# Substitutions in a minibinder against an ArsR-type helix-turn-helix protein

The target is the HTH arsR-type domain-containing protein from Frondihabitans sp. PAMC 28766.

Target sequence: MSFEKNDSAAPIRAVTDARALRALAHPIRLALIEILSIDGPMTATEAADKVGESPSTCSFHLRQLAQFGFVEEAGGGKGRARPWKMTSIGLAFDPEAAGNEAKIVTATVTRLVRDRQLERYRAWQVNRESYPVKWRKAAIDNEFAFWMTADELDVLGQELETLLTDRFRERLSDPSKRPDGSVPVELLTLGYPMRGLEGGDDK

Starting binder sequence: VKYAVLIIVALKDGRNKILYSGPAEERDFDDLDDVVEFVKDIIRRAREEYGDIQPIIDLDTDSKEDKEEFRRRIRGL

Co-folded model of the target and the binder:
């Protein structure tokens, strides 16, 4: 999940270094990042309960993430177990990253993130009946196929991002902006050529 | 948990695959020698299956000494 930086929130972190990218290429670490991003600060034991791993495994992975600045222990000074928290509101990856290794690992991390998102979508489909009617009716499941140029698709993508971030960005970093009864809602917007392009792109 | 290993390969057709990411998935490693032999076995099998590959191999551990020794032992894979 990535968004442009906002002055009123902790920044979205651009991850360009191959070593930092490799640290993210672990499914359990992506799971830890997700629950910290959504549920806020929590101890390694609490995280373990949520991801279905042992506290010692989660603690190890949180320490590895901390070496690259993705998470940190929340301050407080007391001698009890401290919660872990995200250091940014989100992460951004550049699919056109410079350097062969960074490019390979960026593609790998991006695929892992997408696979997790698609798994949640499939779980929603299977478990639809367990949700209140209000949520089933609100859920979006549209599909379109249109003819457009690459420039038109680029403009459309920018318009969609602007619409969503203008409306919802502050809720990412500021829980007090979240209305009562709100829950995490995931939106995937995917637009791409349906067919291969003959002879590749001339540019 | 003492070690986590990441093995990614880039294939000739442009795909990238994670061949291993542990210990959270498959294995708890107690000994650096076991980790090294495990990595070597995975790379050997990947070359048998896919031919020419470009591996990216990483070890996470709290032991700086083990990390340095690991790099030395997997050099050239």
């Amino acid at each position: 999940m990535s968004f442009e930086k906002n002055d009123s929130a902790a920044p979205i972190r651009a991850v360009t270094d191959a070593r930092a990218l490799r640290a993210l290429a672990h499914p359990i670490r992506l799971a830890l990042i997700e629950i910290l991003s959504i549920d806020g600060p929590m101890t390694a034991t609490e995280a373990a309960d949520k991801v279905g791993e042992s506290p010692s495994t989660c603690s190890f992975h949180l320490r590895q993430l901390a070496q690259f600045g993705f998470v940190e222990e929340a301050g407080g000074g007391k001698g009890r177990a401290r919660p872990w928290k995200m250091t940014s509101i989100g992460l951004a990856f550049d699919p056109e990253a410079a350097g062969n290794e960074a490019k390979i690992v960026t593609a790998t991390v991006t695929r892992l993130v997408r696979d997790r998102q698609l798994e949640r979508y499939r779980a929603w489909q299977v478990n639809r009946e367990s949700y209140p009617v209000k949520w089933r009716k609100a859920a979006i499941d549209n599909e379109f196929a249109f003819w457009m140029t690459a420039d038109e698709l680029d403009v459309l993508g920018q318009e969609l991002e602007t619409l969503l971030t203008d409306r919802f960005r502050e809720r990412l970093s500021d829980p007090s902006k979240r209305p009562d009864g709100s829950v995490p809602v995931e939106l995937l917007t995917l637009g791409y050529p349906m067919r291969g392009l003959e002879g590749g792109d001339d540019k | 948990v003492k070690y986590a290993v990441l093995i990614i390969v880039a294939l000739k057709d442009g795909r990238n695959k994670i061949l291993y990411s542990g210990p959270a998935e498959e294995r708890d490693f107690d000994d650096l020698d076991d980790v090294v032999e495990f990595v070597k076995d995975i790379i050997r099998r990947a070359r048998e299956e896919y031919g020419d590959i470009q591996p990216i191999i990483d070890l996470d551990t709290d032991s700086k000494e083990d990390k340095e020794e690991f790099r030395r032992r997997i050099r050239g894979l």

All structures and binding outcomes here are computed predictions rather than measurements.

## The third strand and the binder's N-terminus

Trial 1 combines D58W and T61I in the binder, and predicted affinity decreases. D58, on the third strand, lies against target R22 and forms a salt bridge with it, while T61, in the following loop, only grazes target F60 and Q64. The variant cannot be placed reliably on the target, so there are no new contacts to read. Replacing an arginine's acidic partner with a bulky, neutral indole is a plausible cause, though T61I may contribute.

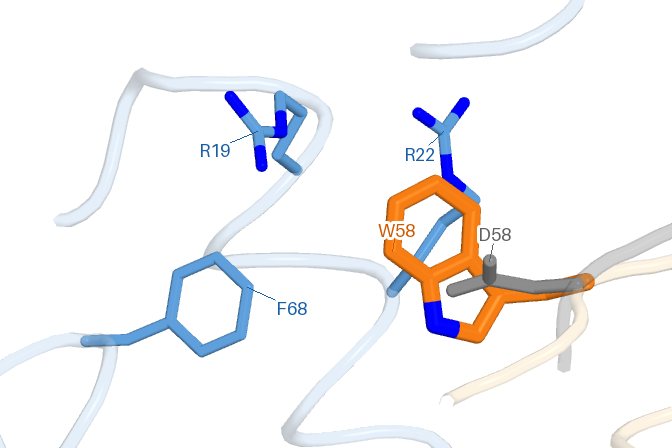
D58W is shown with the old side chain in gray, the new one in orange, and target R19, R22 and F68 in blue. In every panel, a dashed line is a polar contact in that particular model; only those that persist from model to model count as bonds in the text.

In trial 2, V1K and A24S leave predicted affinity about the same. The N-terminal valine rests against target T57 and F60, whereas lysine finds no lasting partner. Binder K2 now reaches F60 and binder P23 meets target H61, which may compensate. On the second strand, A24 brushes target E53 and T57, and serine brushes only E53. Neither substitution is kept.

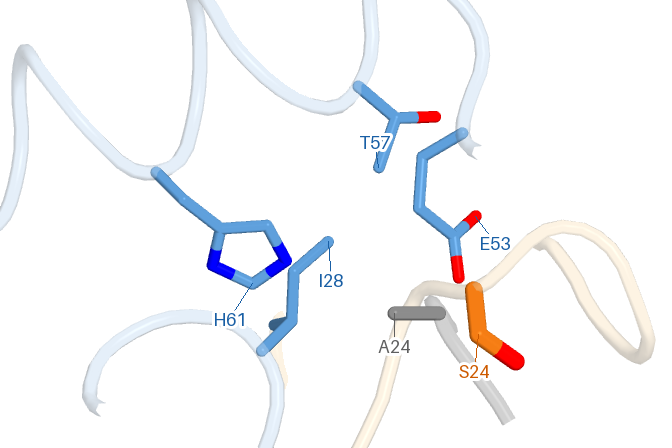
A24S is shown with target I28, E53, T57 and H61.

Trial 3 pairs D58Y with D62E, and predicted affinity decreases. In the starting design D58 pairs with target R22 and the loop residue D62 with target R63; the variant has no dependable binding mode. Glutamate keeps the charge at 62 but carries it farther out, while tyrosine removes it at 58. Both aromatic replacements of D58 accompany a loss, which suggests that R22 prefers a carboxylate, although neither is tested alone.

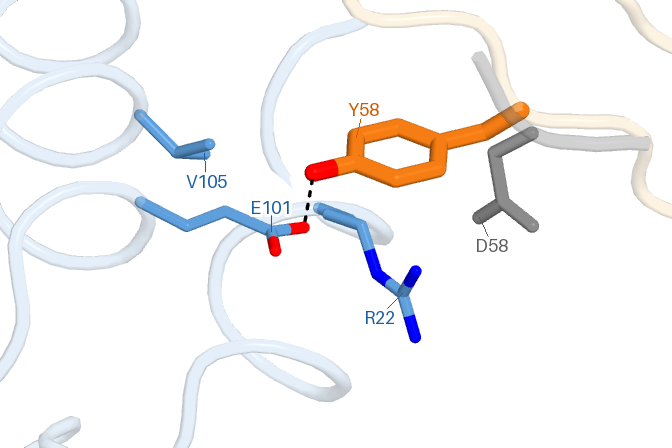
D58Y is shown with target R22, E101 and V105.

Q54M, in trial 4, leaves predicted affinity essentially unchanged. This third-strand glutamine hydrogen bonds to target N100, and methionine instead lies against target I104. A polar contact seems to be traded for a nonpolar one of similar worth, and Q54 stays.

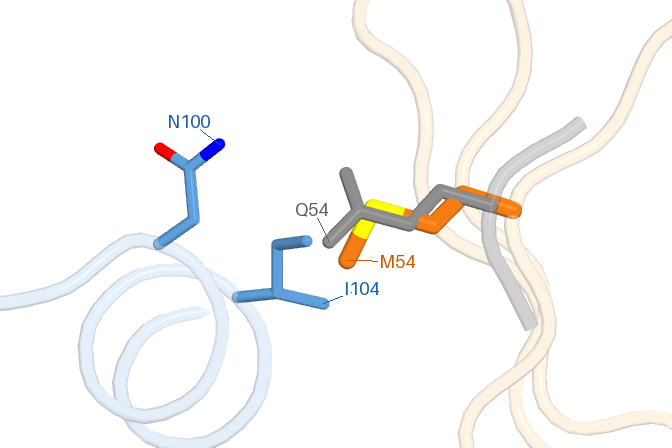
Q54M is shown with target N100 and I104.

Trial 5 makes V1M, with no appreciable change in predicted affinity. Methionine meets target T57 and F60 just as valine does, so a longer hydrophobic side chain apparently adds little here. V1 is retained.

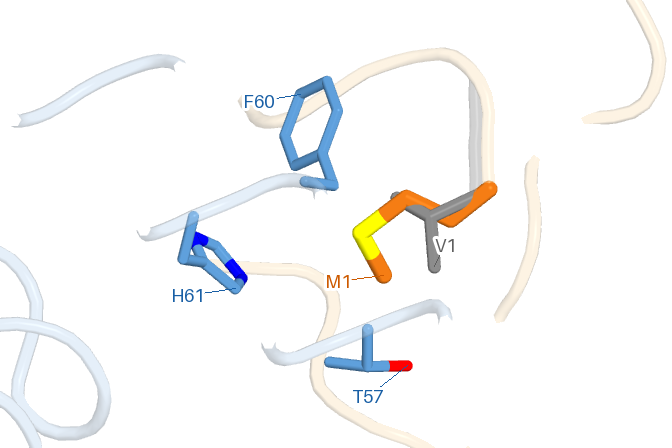
V1M is shown with target T57, F60 and H61.

With I56Q and D62Q in trial 6, predicted affinity decreases sharply. I56, on the third strand, nestles among target R22, E101, I104 and V105, and D62 forms the salt bridge to target R63. The pair puts a polar amide on a partly hydrophobic patch and neutralizes an acid facing an arginine. Either could explain why the variant has no trustworthy placement. The starting design remains the best design so far.

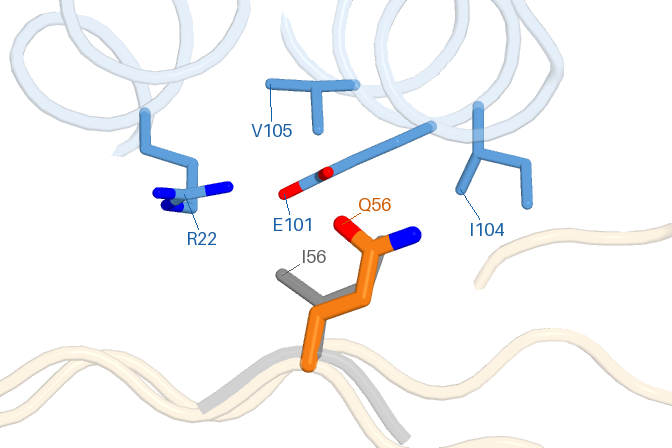
I56Q is shown with target R22, E101, I104 and V105.

## The second strand and the end of the third

Trial 7 introduces L19N on the second strand, and predicted affinity increases. Leucine has no consistent contact with the target, and asparagine only skims target T108 and R111. Meanwhile binder N16 loses its contact with target I104 and its backbone hydrogen bond to R111, and binder I18 leaves T108. These contacts do not explain the gain. The N19 variant becomes the best design so far.

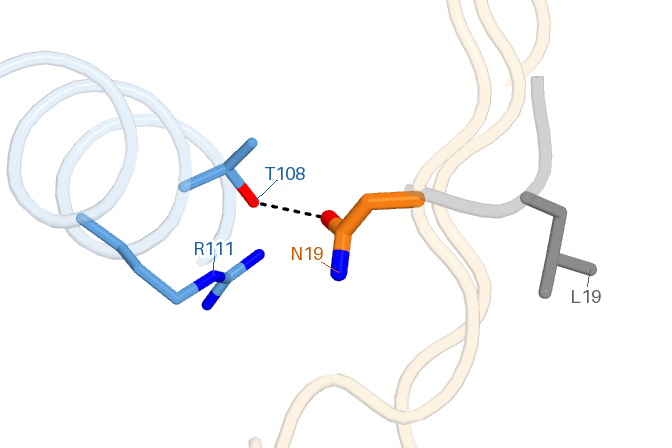
L19N is shown with target T108 and R111.

Trial 8 combines N19L with D60E, and predicted affinity decreases greatly. D60, on the third strand, forms a salt bridge with target R29 and rests against target Q64, while N19 lightly touches target T108 and R111. The variant cannot be positioned with confidence. Because N19L simply undoes the previous substitution, this is the starting design plus D60E, which points to the glutamate as the reason the placement is lost. Its charge is the same, so the extra methylene probably spoils the fit against R29.

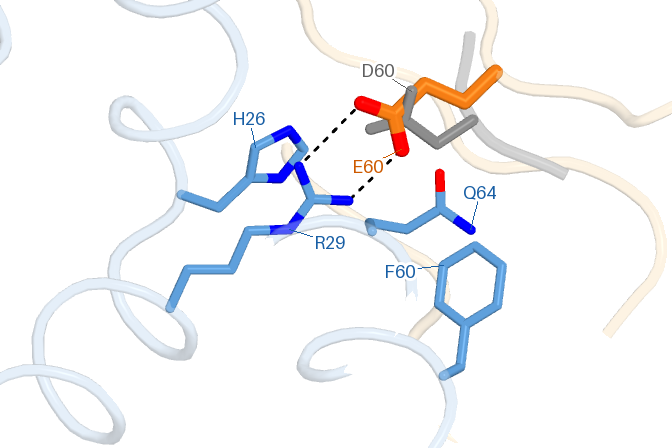
D60E is shown with target H26, R29, F60 and Q64.

In trial 9, S21P and E26T, both on the second strand, increase predicted affinity. S21 sits against target H26, but P21 lies on a different patch, the helical residues I104 and A107 of the target. Binder E26 has no regular partner, whereas T26 meets target H26 and P27. Binder G22 also gains a backbone hydrogen bond to target R111.

The handover of target H26 from binder position 21 to 26 suggests that this stretch has shifted relative to the target. Proline offers a nonpolar ring to the helix, and threonine is well suited to a strand, but their contributions cannot be separated. Both are carried forward with N19.

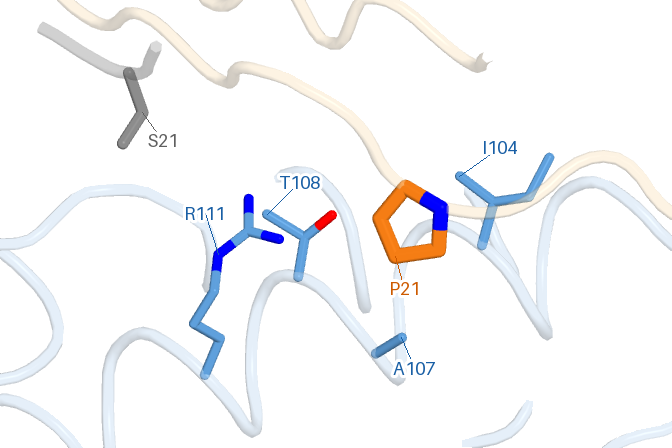
S21P is shown with target I104, A107, T108 and R111, with the old binder laid onto the new pose.

Trial 10 tests T61S, and predicted affinity holds steady. Threonine and serine both make only glancing contact with target F60 and Q64, so the methyl group at this loop position seems to matter little. T61 stays.

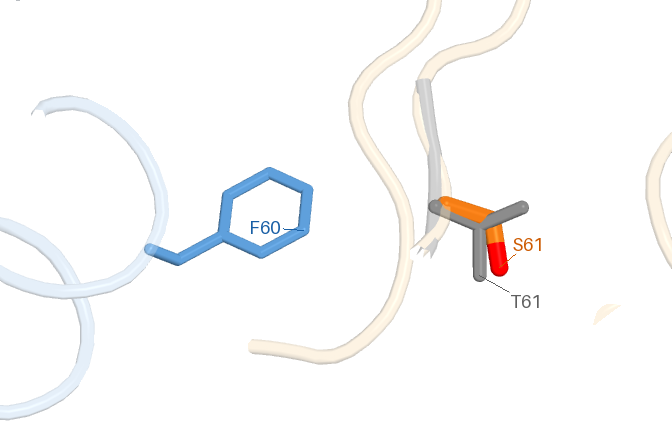
T61S is shown with target F60.

## The surfaces around target F60 and I104

Trial 11 brings V1E and P21Q, and predicted affinity decreases steeply. Glutamate gives up the valine's contacts with target T57 and F60, although binder K2 moves onto these and target S56. Q21 still meets target A107 but no longer I104. Binder A10 also loses I104, and the backbone hydrogen bond from binder G22 to target R111 disappears. Since trial 2 tolerates losing the V1 contacts, loosening along the I104 helix is the likelier cause, but a penalty from the new negative charge cannot be excluded.

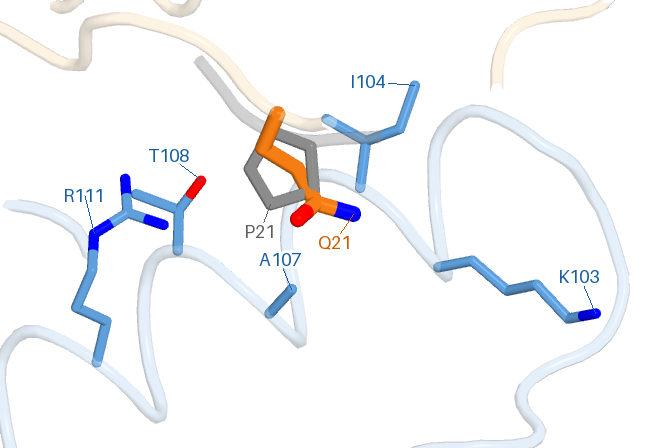
P21Q is shown with target K103, I104, A107, T108 and R111.

A4F and D13E, in trial 12, produce a large decrease in predicted affinity. A4, on the first strand, sits against target F60, while the loop residue D13 has no persistent target contact. No reliable complex emerges for the variant. A phenyl ring may be too large for the space that the alanine methyl occupies, though the paired substitution leaves this uncertain.

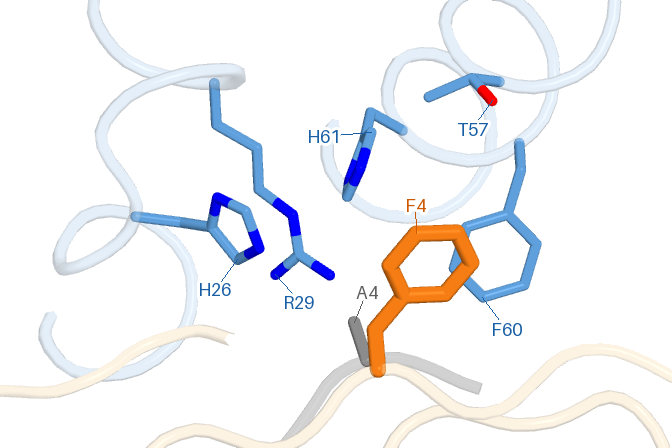
A4F is shown with target H26, R29, T57, F60 and H61.

Trial 13 makes A4Q and R15K, and predicted affinity again decreases sharply. Glutamine keeps the contact with target F60 and adds packing and hydrogen bonds with target H26 and H61. Neither arginine nor lysine at loop position 15 engages the target steadily. The added contacts do not account for the loss. Both larger residues at position 4 accompany large decreases, so a small side chain may let the surfaces seat better, although neither trial isolates it.

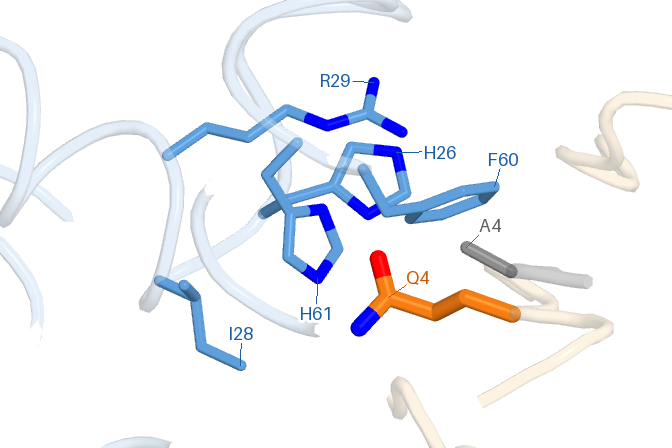
A4Q is shown with target H26, I28, R29, F60 and H61.

In trial 14, V1N and A10E leave predicted affinity roughly level. Asparagine lets go of target T57 and F60, and binder K2 again covers them along with target S56. On the first strand, E10 preserves the alanine's contact with target I104 and adds a hydrogen bond to target N100. Position 10 appears to have room for a longer side chain, but the pair brings no net benefit and is not kept.

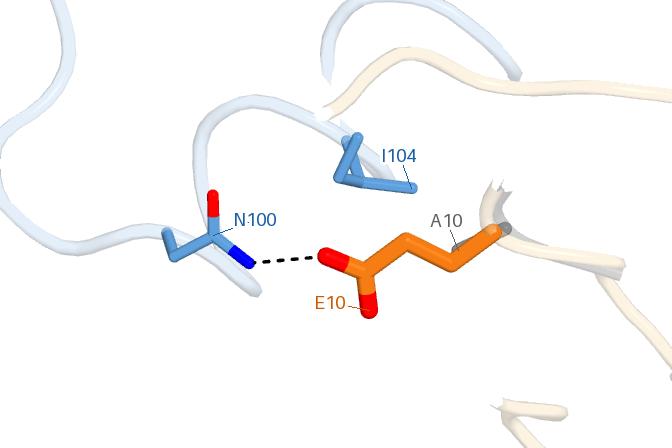
A10E is shown with target N100 and I104.

Trial 15 pairs Y20K with A24V on the second strand, and predicted affinity increases. Y20 has no stable target contact, and K20 just reaches target I104. A24 only grazes target T108 and R111, whereas V24 settles against T108. Valine favors strands and offers more nonpolar surface to the threonine, a reasonable explanation, though K20 may share the credit. Both substitutions are kept.

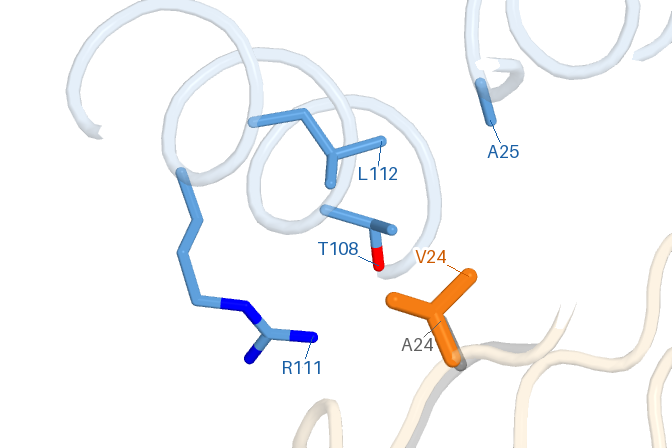
A24V is shown with target A25, T108, R111 and L112.

## The whole interface

The best design overall comes from trial 15 and carries L19N, Y20K, S21P, A24V and E26T. Its predicted affinity is far higher than that of the starting design, and its interface is modelled with confidence.

Final binder sequence: VKYAVLIIVALKDGRNKINKPGPVETRDFDDLDDVVEFVKDIIRRAREEYGDIQPIIDLDTDSKEDKEEFRRRIRGL

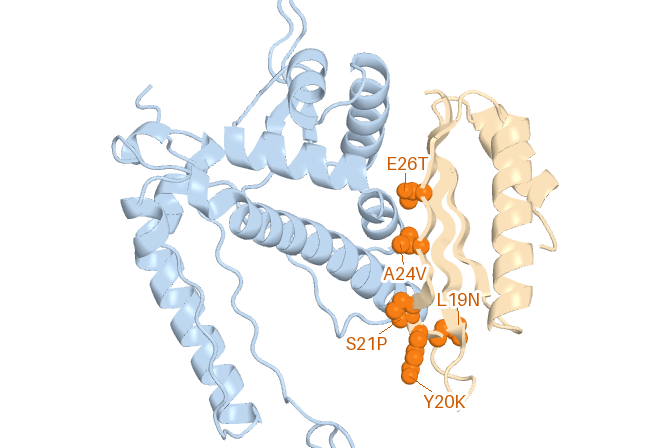
The final complex is shown with the target in pale blue, the binder in pale orange, and side chains that differ from the start as orange spheres.

The predictions favor a binder that meets the target's arginines with aspartates: D58 for R22, D60 for R29 and D62 for R63. The case for the shorter acid is clearest at position 60.

Along the target helix from E101 to R111, they favor compact nonpolar side chains. Binder I8 covers V105 and T108, A10 and I56 meet I104, P21 meets A107, and V24 meets T108, while the G22 backbone hydrogen bonds to R111. Elsewhere, binder L6 rests against target R22 and A25, T26 against target H26 and P27, and the small A4 against target F60, while D28 hydrogen bonds to target H61. Asparagine is preferred over leucine at binder position 19, for no evident contact reason.

Binder positions 1, 10, 54 and 61 tolerate some variation. The predictions argue against enlarging A4, lengthening or neutralizing the three aspartates, and putting glutamine in place of P21 or I56, with the caution that most of this evidence comes from paired substitutions.